Fitting an antibody to a DUF7662 domain

How does an antibody grip a surface where long, charged side chains stand beside bare backbone? That was the problem posed by a DUF7662 domain-containing protein from Brevundimonas, whose site combined arginine-rich helices, a few nonpolar residues, and loops carrying a lysine and neighboring glycines.

The target sequence was: MAKYEPLARYLRRQKAAEVELSFRDIERIVGGLLPKASSDPKWWRAEDAPSALPQQRAFAQAGYVPESQLKAERVRFVRASTRNPTAPDARAD

The starting antibody Fv was: VH: EVQLVQSGAEVKKPGASVKVSCKASGYTFTDYFMHWVRQAPGQGLEWIGYIDPIEGDTTYRRKFQGRVTMTADTSTSTVYMELSSLRSEDTAVYYCARRGDGAVGGFHFAYWGQGTLVTVSS VL: DVQVTQSPSSLSASVGDRVTITCRSSQSSENRISDYIVSWYLHKPGKAPQLLIYELSTRASGVPDRFSGSGSGTDFTLTISSLQPEDFATYYCQQFLDATLTFGQGTKVEIK

Computed backbone of the complex, before any changes:
Amino acid sequence: MAKYEPLARYLRRQKAAEVELSFRDIERIVGGLLPKASSDPKWWRAEDAPSALPQQRAFAQAGYVPESQLKAERVRFVRASTRNPTAPDARAD
Amino acid sequence: EVQLVQSGAEVKKPGASVKVSCKASGYTFTDYFMHWVRQAPGQGLEWIGYIDPIEGDTTYRRKFQGRVTMTADTSTSTVYMELSSLRSEDTAVYYCARRGDGAVGGFHFAYWGQGTLVTVSS
Amino acid sequence: DVQVTQSPSSLSASVGDRVTITCRSSQSSENRISDYIVSWYLHKPGKAPQLLIYELSTRASGVPDRFSGSGSGTDFTLTISSLQPEDFATYYCQQFLDATLTFGQGTKVEIK
Repeated sequence: MAKYEPLARYLRRQKAAEVELSFRDIERIVGGLLPKASSDPKWWRAEDAPSALPQQRAFAQAGYVPESQLKAERVRFVRASTRNPTAPDARAD
Repeated sequence: EVQLVQSGAEVKKPGASVKVSCKASGYTFTDYFMHWVRQAPGQGLEWIGYIDPIEGDTTYRRKFQGRVTMTADTSTSTVYMELSSLRSEDTAVYYCARRGDGAVGGFHFAYWGQGTLVTVSS
Repeated sequence: DVQVTQSPSSLSASVGDRVTITCRSSQSSENRISDYIVSWYLHKPGKAPQLLIYELSTRASGVPDRFSGSGSGTDFTLTISSLQPEDFATYYCQQFLDATLTFGQGTKVEIK
């Protein structure tokens, strides 16, 4: 989905294990307002499937998992390679 | 090929309204915001705002809030910008613009309409 | 409000000259996103603006390598390494800060 490609590109260029962005930062990167649906935490899930929403594919394809902080109007993007949800004891790699 | 084709020149009196159209082709219309930028004689470029054509959501520069309305017709791939309560300083060439691909930030306008001259005179 | 100031407002130059135009904003974002949303345009009377540089330093398609962009924070620069006859035009920088897209006031490059 071309609408969210700017955000995916920005995240891919980051080297940090996590990147925190305000909603205003995300709007700058995307070049437009976040939709009302973004007030739902499910909007911020990373998912790379044919049925996934365009932003969900963008997060997944960028290699980051968003952790929304909706009350603070911020999102913490955690790089998937440093986050292992099924193996809580991380390997120091 | 991406193309943005605007409606023709307009002459208006102070206090009237003008509605400029921008017909898009060569891409999926609902995938991109459409921006409007103007240039008054002897002045620089001035951003007016944009519309998200899939949802109809708009953002306007503060100075235009209350006088500008943007709409989109997805069946014809056309965006409209209406400016009301026209004044002489609204005389300008009005452009629609779309971002290019492959960049961070959605404000690098790679595609522009040909421009529409709006003249406001008594 | 964010202001974007270009310097100089105009300049006279000869074919072959190196030209430098600067663009300064009154503020930047907390995580340096503004460095990624800097664009430069060329504008000639009667024509639509032409994108030259986006993402601070990336040349748009078809733009010759004599054009380059650089900078960081609040200060950004467009350089034309060897001015050509088709380069006499007005140049605009563009930034997006504080929910507002703002063009600089323009720099007119004239033949000497």

Antibody residues carry the prefix H: or L: for the heavy or light chain and are numbered sequentially along each chain; unprefixed residues belong to the target. Every structure and outcome here was predicted by a model, and none was tested experimentally. At each step, a script mutated the baseline, the best design up to that point.

The first step put valine in place of H:Arg99 and histidine in place of L:Asn31. The arginine, in CDR-H3, had rested against Pro6 and hydrogen-bonded to the Ala2 backbone, while the asparagine, in CDR-L1, had hydrogen-bonded to Asp25. The predicted binding verdict was unfavorable, and the baseline stood. No reliable structure emerged, so lost hydrogen bonds remained only a possible cause.

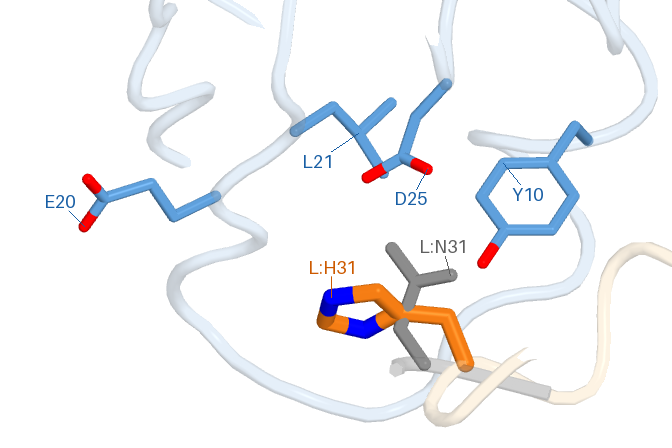
Histidine in place of L:Asn31 is shown near Tyr10, Leu21 and Asp25, with the old side chain gray, the new one orange and target residues blue. These views use one predicted model apiece and draw its polar contacts as dashes; some don't hold up in repeat predictions, and the text doesn't count them.

Next came phenylalanine in place of H:Gly105 and glutamate in place of L:Ser34. The CDR-H3 glycine had shared a backbone hydrogen bond with Ile29; the CDR-L1 serine had no lasting contact. Our calculations indicated that the pair favored complex formation, and both entered the baseline. The new ring lay against Tyr10 and Ile29, and the glutamate formed a salt bridge with Arg28. Nearby, the CDR-H3 backbone gained hydrogen bonds to Arg9 and Arg28, although H:Val104 let go of Ile29 and L:Asn31 of Asp25. Nonpolar burial, charge pairing or both could have helped.

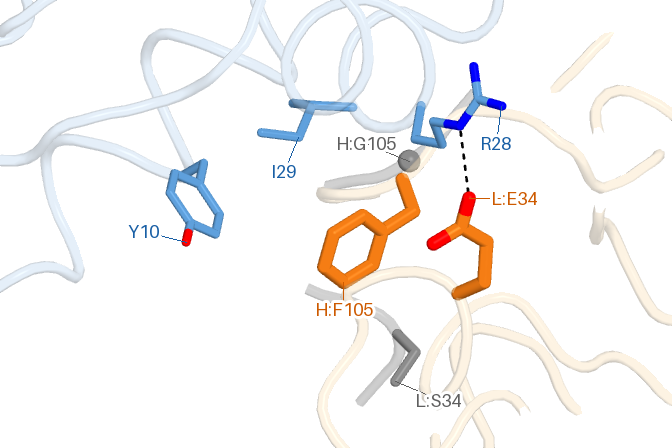
Phenylalanine in place of H:Gly105 and glutamate in place of L:Ser34 are shown with Tyr10, Arg28 and Ile29.

The third step put leucine in place of H:Tyr50, which touched Gly32 from CDR-H2, and serine in place of L:Phe96, which touched Arg28 from CDR-L3. Our model estimated that binding was about unchanged, and neither was kept. Leucine still covered Gly32, whereas serine hardly reached Arg28. The recently gained backbone bonds and the contact of H:Phe33 with Val30 disappeared, but L:Asn31 regained Asp25, perhaps compensating.

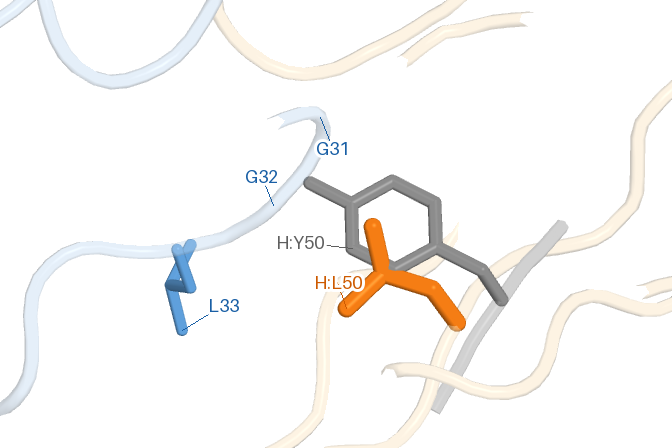
Leucine in place of H:Tyr50 is shown with Gly31, Gly32 and Leu33.

Then came tyrosine in place of H:Phe105, which lay against Tyr10 and Ile29, and valine in place of L:Ala99, which grazed Arg28 from CDR-L3. In the model, the pair appeared highly detrimental to binding and was dropped. Without a dependable structure, this step could not separate the added hydroxyl from the bulkier, branched valine.

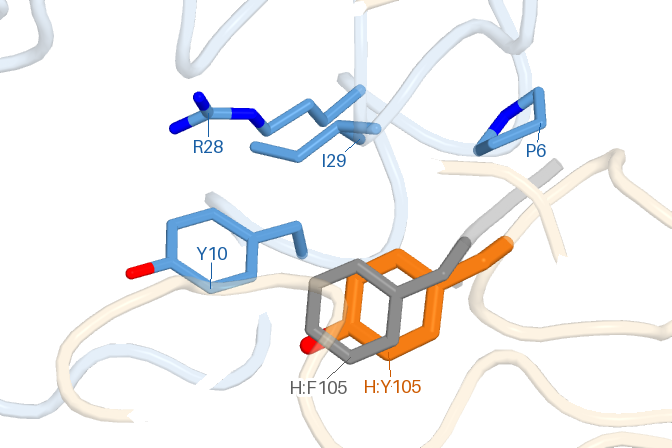
Tyrosine in place of H:Phe105 is shown with Pro6, Tyr10, Arg28 and Ile29.

The fifth step put tyrosine in place of H:Asp52 and tryptophan in place of H:Phe107. The CDR-H2 aspartate had formed a salt bridge with Lys3, and the CDR-H3 phenylalanine had leaned on Arg28 and Gly31. The way I read the prediction, this was a large loss for binding, and the baseline stayed. The geometry was uncertain, but removing the charge or enlarging the ring could have been responsible.

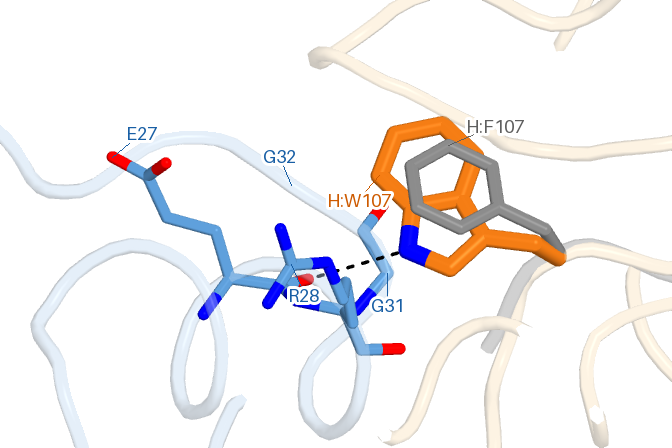
Tryptophan in place of H:Phe107 is shown with Glu27, Arg28, Gly31 and Gly32.

Glycine in place of H:Phe33 followed, removing a CDR-H1 ring that touched Lys3, Val30, Gly31 and Gly32. This rendered the antibody far less potent at binding in the model, and it was discarded. The complex could not be placed reliably. The ring had probably supplied a broad face for the target's glycines, which have no side chains to offer.

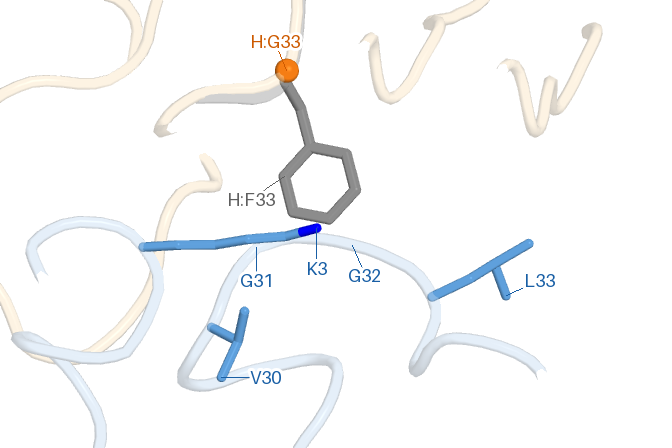
Glycine in place of H:Phe33 is laid onto the earlier design's pose beside Lys3, Val30, Gly31 and Gly32.

The seventh step put glutamate in place of H:Ile54, a CDR-H2 residue that only brushed Lys3. Looking at this mutation, the predicted binding verdict was strongly favorable, and it joined the baseline. The glutamate formed a salt bridge with Lys3, already the partner of H:Asp52. With no other mutation present, the likely reason was the exchange of a nearly idle hydrocarbon for a complementary charge.

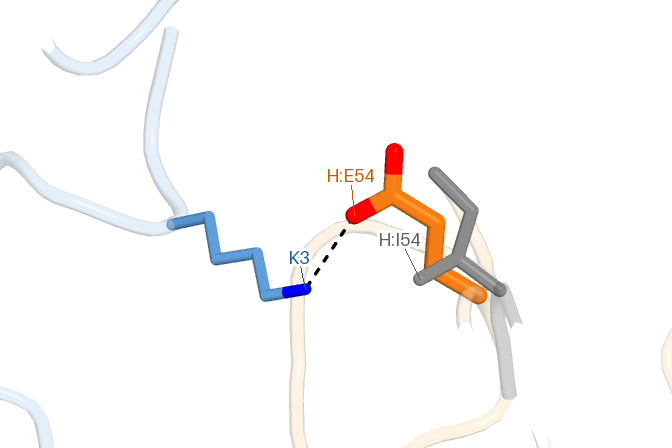
Glutamate in place of H:Ile54 is shown with Lys3.

Next were alanine in place of H:Arg99, the partner of Ala2 and Pro6, and leucine in place of L:Ile33, which met Asp25, Arg28 and Ile29 from CDR-L1. Our calculations indicated that these strongly disfavored complex formation, so neither was retained. No trustworthy structure resulted. Both variants lacking this arginine had fared poorly, suggesting that its reach and hydrogen bond mattered, although each carried another mutation.

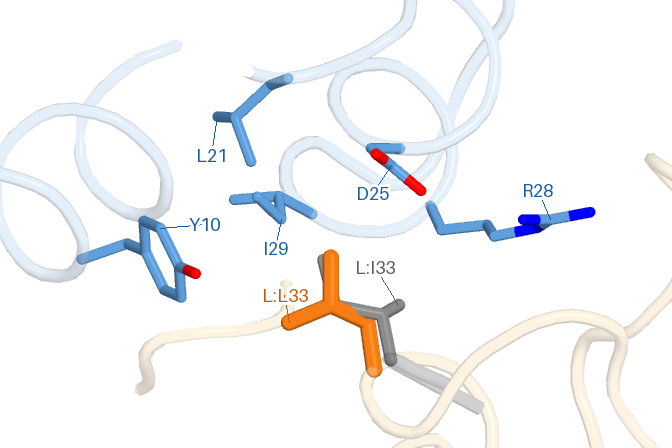
Leucine in place of L:Ile33 is shown with Asp25, Arg28 and Ile29.

The ninth step put histidine in place of H:Phe33, over Lys3 and the glycine loop, and serine in place of H:Gly106, whose backbone in CDR-H3 bonded to those of Arg28 and Ile29. Our model estimated that this greatly diminished binding, and the baseline held. With the arrangement unresolved, I could only suspect the more polar ring or crowding where the backbones met.

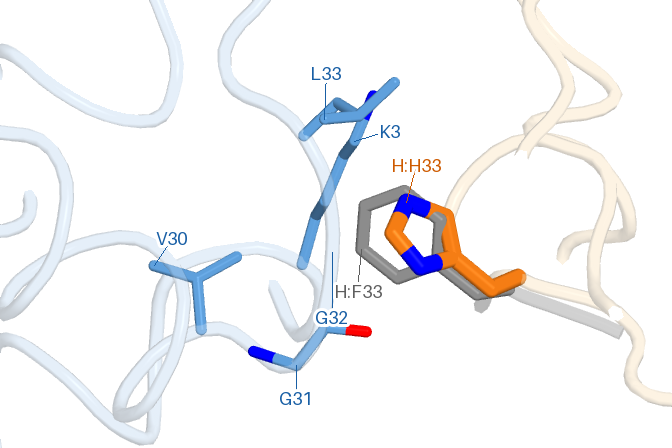
Histidine in place of H:Phe33 is laid onto the earlier design's pose near Lys3, Gly31, Gly32 and Leu33.

Phenylalanine in place of H:Asp31 then changed a CDR-H1 residue that rested on Ala2. It appeared severely detrimental to predicted binding and was set aside. There was no credible structure to inspect. The ring may have been too bulky, or the acid may have suited the nearby Lys3.

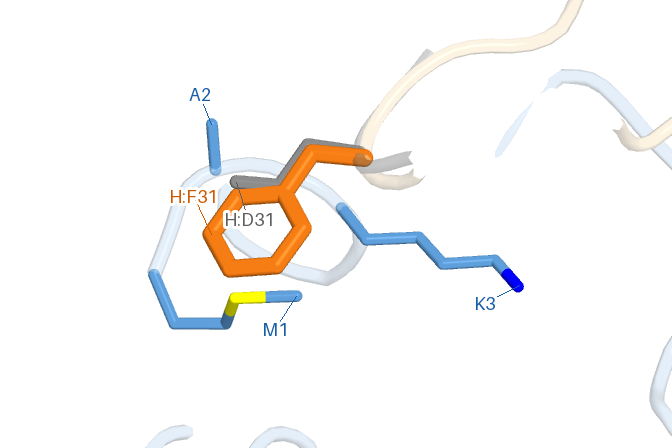
Phenylalanine in place of H:Asp31 is laid onto the earlier design's pose beside Met1, Ala2 and Lys3.

The eleventh step put valine in place of H:Tyr50 and tryptophan in place of L:Ile33. In this baseline, the tyrosine covered Gly32 and hydrogen-bonded to the Leu33 backbone; the isoleucine touched Asp25, Arg28 and Ile29. As I saw it, the pair was a large predicted loss for binding, and it went no further. Valine made no stable contact, and tryptophan traded Ile29 for Leu21. H:Gly106 lost its bond to Arg28, and new contacts from CDR-H1 apparently failed to compensate.

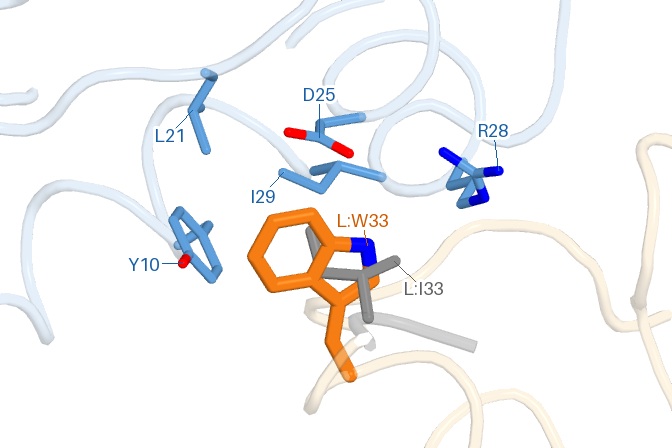
Tryptophan in place of L:Ile33 is shown with Leu21, Asp25, Arg28 and Ile29.

Then came asparagine in place of H:His35, in CDR-H1, and glycine in place of H:Ala103, in CDR-H3. The histidine had skimmed Gly31, and the alanine Pro6 and Arg9. Together they were predicted to render the antibody much less potent at binding, and both were dropped. No clear binding geometry emerged, and such faint contacts did not explain so large an effect.

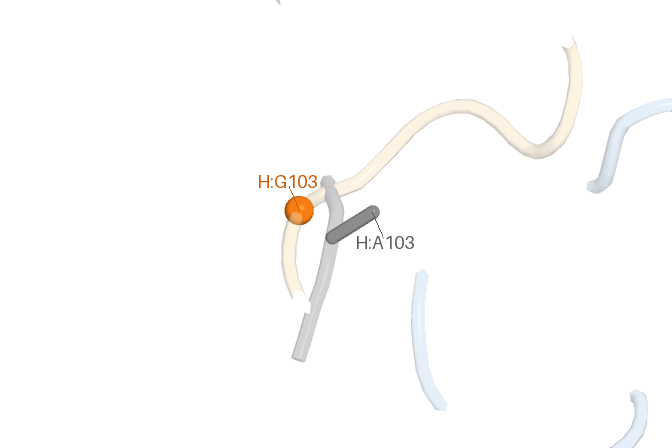
Glycine in place of H:Ala103 is laid onto the earlier design's pose, with no target residue close enough to draw.

The thirteenth step put arginine in place of H:Tyr50, the partner of Gly32 and Leu33, and tyrosine in place of H:Phe107, the partner of Arg28 and Gly31. The computed binding verdict was strongly unfavorable, leaving the baseline intact. The structure was too uncertain to interpret, though extra positive charge near a basic site, or a buried hydroxyl, might have been costly.

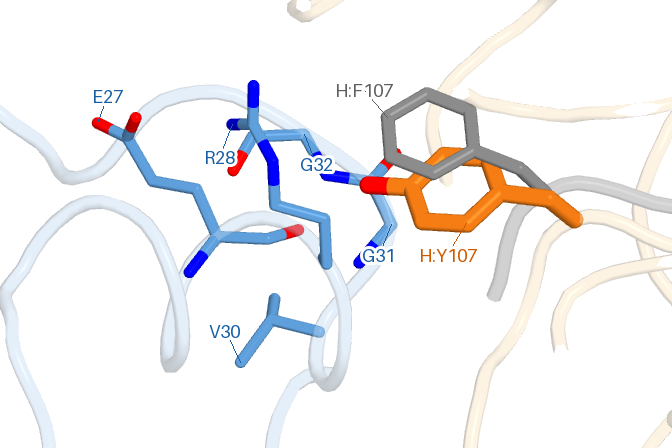
Tyrosine in place of H:Phe107 is laid onto the earlier design's pose near Glu27, Arg28 and Gly31.

Next came tyrosine in place of H:Phe105, against Tyr10 and Ile29, with aspartate in place of L:Ala99, at the fringe of Arg28. Our calculations indicated that this favored complex formation, and both entered the baseline. Tyrosine kept the ring's contacts, while aspartate formed a salt bridge with Arg28. That bridge was a plausible contributor, though neither mutation was tested alone. The tyrosine's earlier poor showing may therefore have reflected the accompanying valine or the different baseline.

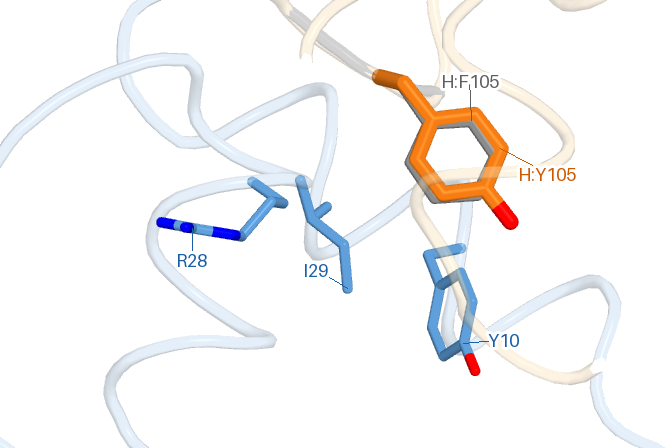
Tyrosine in place of H:Phe105 is shown with Tyr10, Arg28 and Ile29.

The fifteenth step put serine in place of H:Thr30, which grazed Lys3 from CDR-H1, and alanine in place of H:Tyr50, which engaged Gly32 and Leu33. Our model estimated that binding diminished sharply, and neither was kept. Serine still grazed Lys3, but alanine lost steady hold of the loop. H:Gly106 also lost its bond to Arg28, while H:Asp31 gained a backbone bond to Lys3. The missing ring seemed the likelier cause, without being isolated.

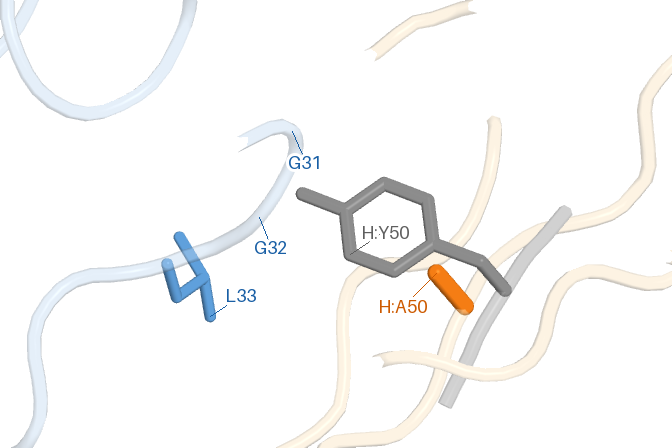
Alanine in place of H:Tyr50 is shown with Gly31, Gly32 and Leu33.

Histidine in place of H:Phe33 was then tried alone, replacing the ring that spanned Lys3, Val30, Gly31 and Gly32. It appeared highly detrimental to computed binding and was rejected. Of those contacts, histidine kept only Gly32; it also hydrogen-bonded to the Leu33 backbone, but H:Tyr50 lost its own bond there. Exchanging hydrogen bonds probably could not repay the loss of broad packing.

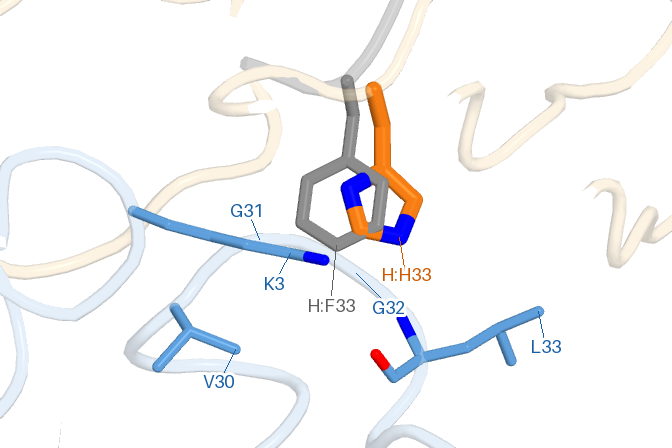
Histidine in place of H:Phe33 is shown with Lys3, Val30, Gly31, Gly32 and Leu33.

The seventeenth step put phenylalanine in place of H:Tyr50, again at Gly32 and Leu33, and proline in place of H:Gly102, which brushed Arg9 from CDR-H3. To my eye, the prediction was a large loss for binding, and the baseline remained. Lacking a reliable structure, I could not distinguish the missing hydroxyl from proline's restriction of the loop.

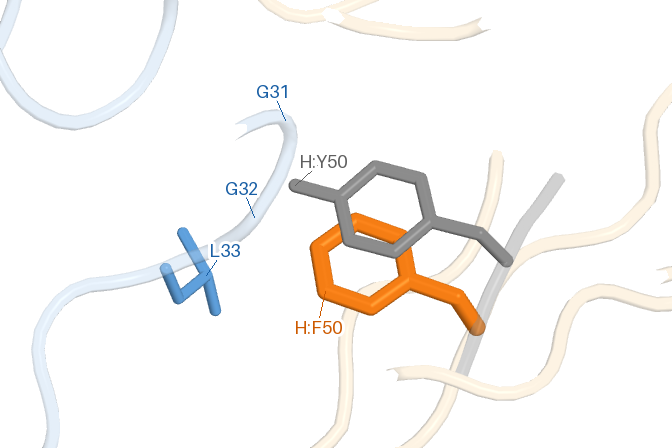
Phenylalanine in place of H:Tyr50 is shown with Gly31, Gly32 and Leu33.

The best design overall came from the fourteenth step and was predicted to bind far better than the start, with a confidently modelled interface. It carried glutamate in place of H:Ile54, tyrosine in place of H:Gly105, glutamate in place of L:Ser34 and aspartate in place of L:Ala99.

Its sequence was: VH: EVQLVQSGAEVKKPGASVKVSCKASGYTFTDYFMHWVRQAPGQGLEWIGYIDPEEGDTTYRRKFQGRVTMTADTSTSTVYMELSSLRSEDTAVYYCARRGDGAVYGFHFAYWGQGTLVTVSS VL: DVQVTQSPSSLSASVGDRVTITCRSSQSSENRIEDYIVSWYLHKPGKAPQLLIYELSTRASGVPDRFSGSGSGTDFTLTISSLQPEDFATYYCQQFLDDTLTFGQGTKVEIK

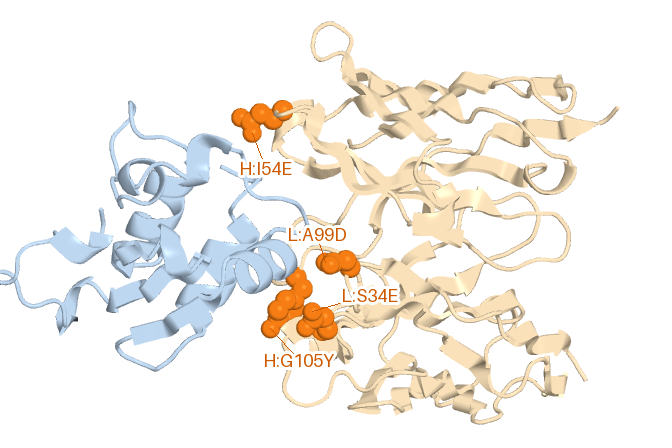
The whole final complex is shown with the target pale blue, the antibody pale orange and side chains differing from the start as orange spheres.

What, then, did this target want? The predictions favored acids facing its basic residues: H:Asp52 and H:Glu54 at Lys3, and L:Glu34 and L:Asp99 at Arg28. Of these, only H:Glu54 had its benefit isolated. They also favored broad rings, most clearly H:Phe33 over the glycine loop, with phenylalanine or tyrosine at H:105 against Tyr10 and Ile29. At H:50, tyrosine offered both packing and a hydrogen bond, and only the variant with leucine, which still covered Gly32, held level with its baseline. Supporting these were the long H:Arg99 at Ala2 and Pro6, nonpolar H:Phe107 and L:Ile33 around Arg28, and the close backbone approach of H:Gly106.

The predictions argued most directly against glycine or histidine at H:33 and phenylalanine at H:31. More tentatively, because those mutations came in pairs, they argued against shortening H:Tyr50 to valine or alanine, removing the charges of H:Asp52 or H:Arg99, enlarging H:Phe107, or altering H:Gly102, H:Ala103 or H:Gly106.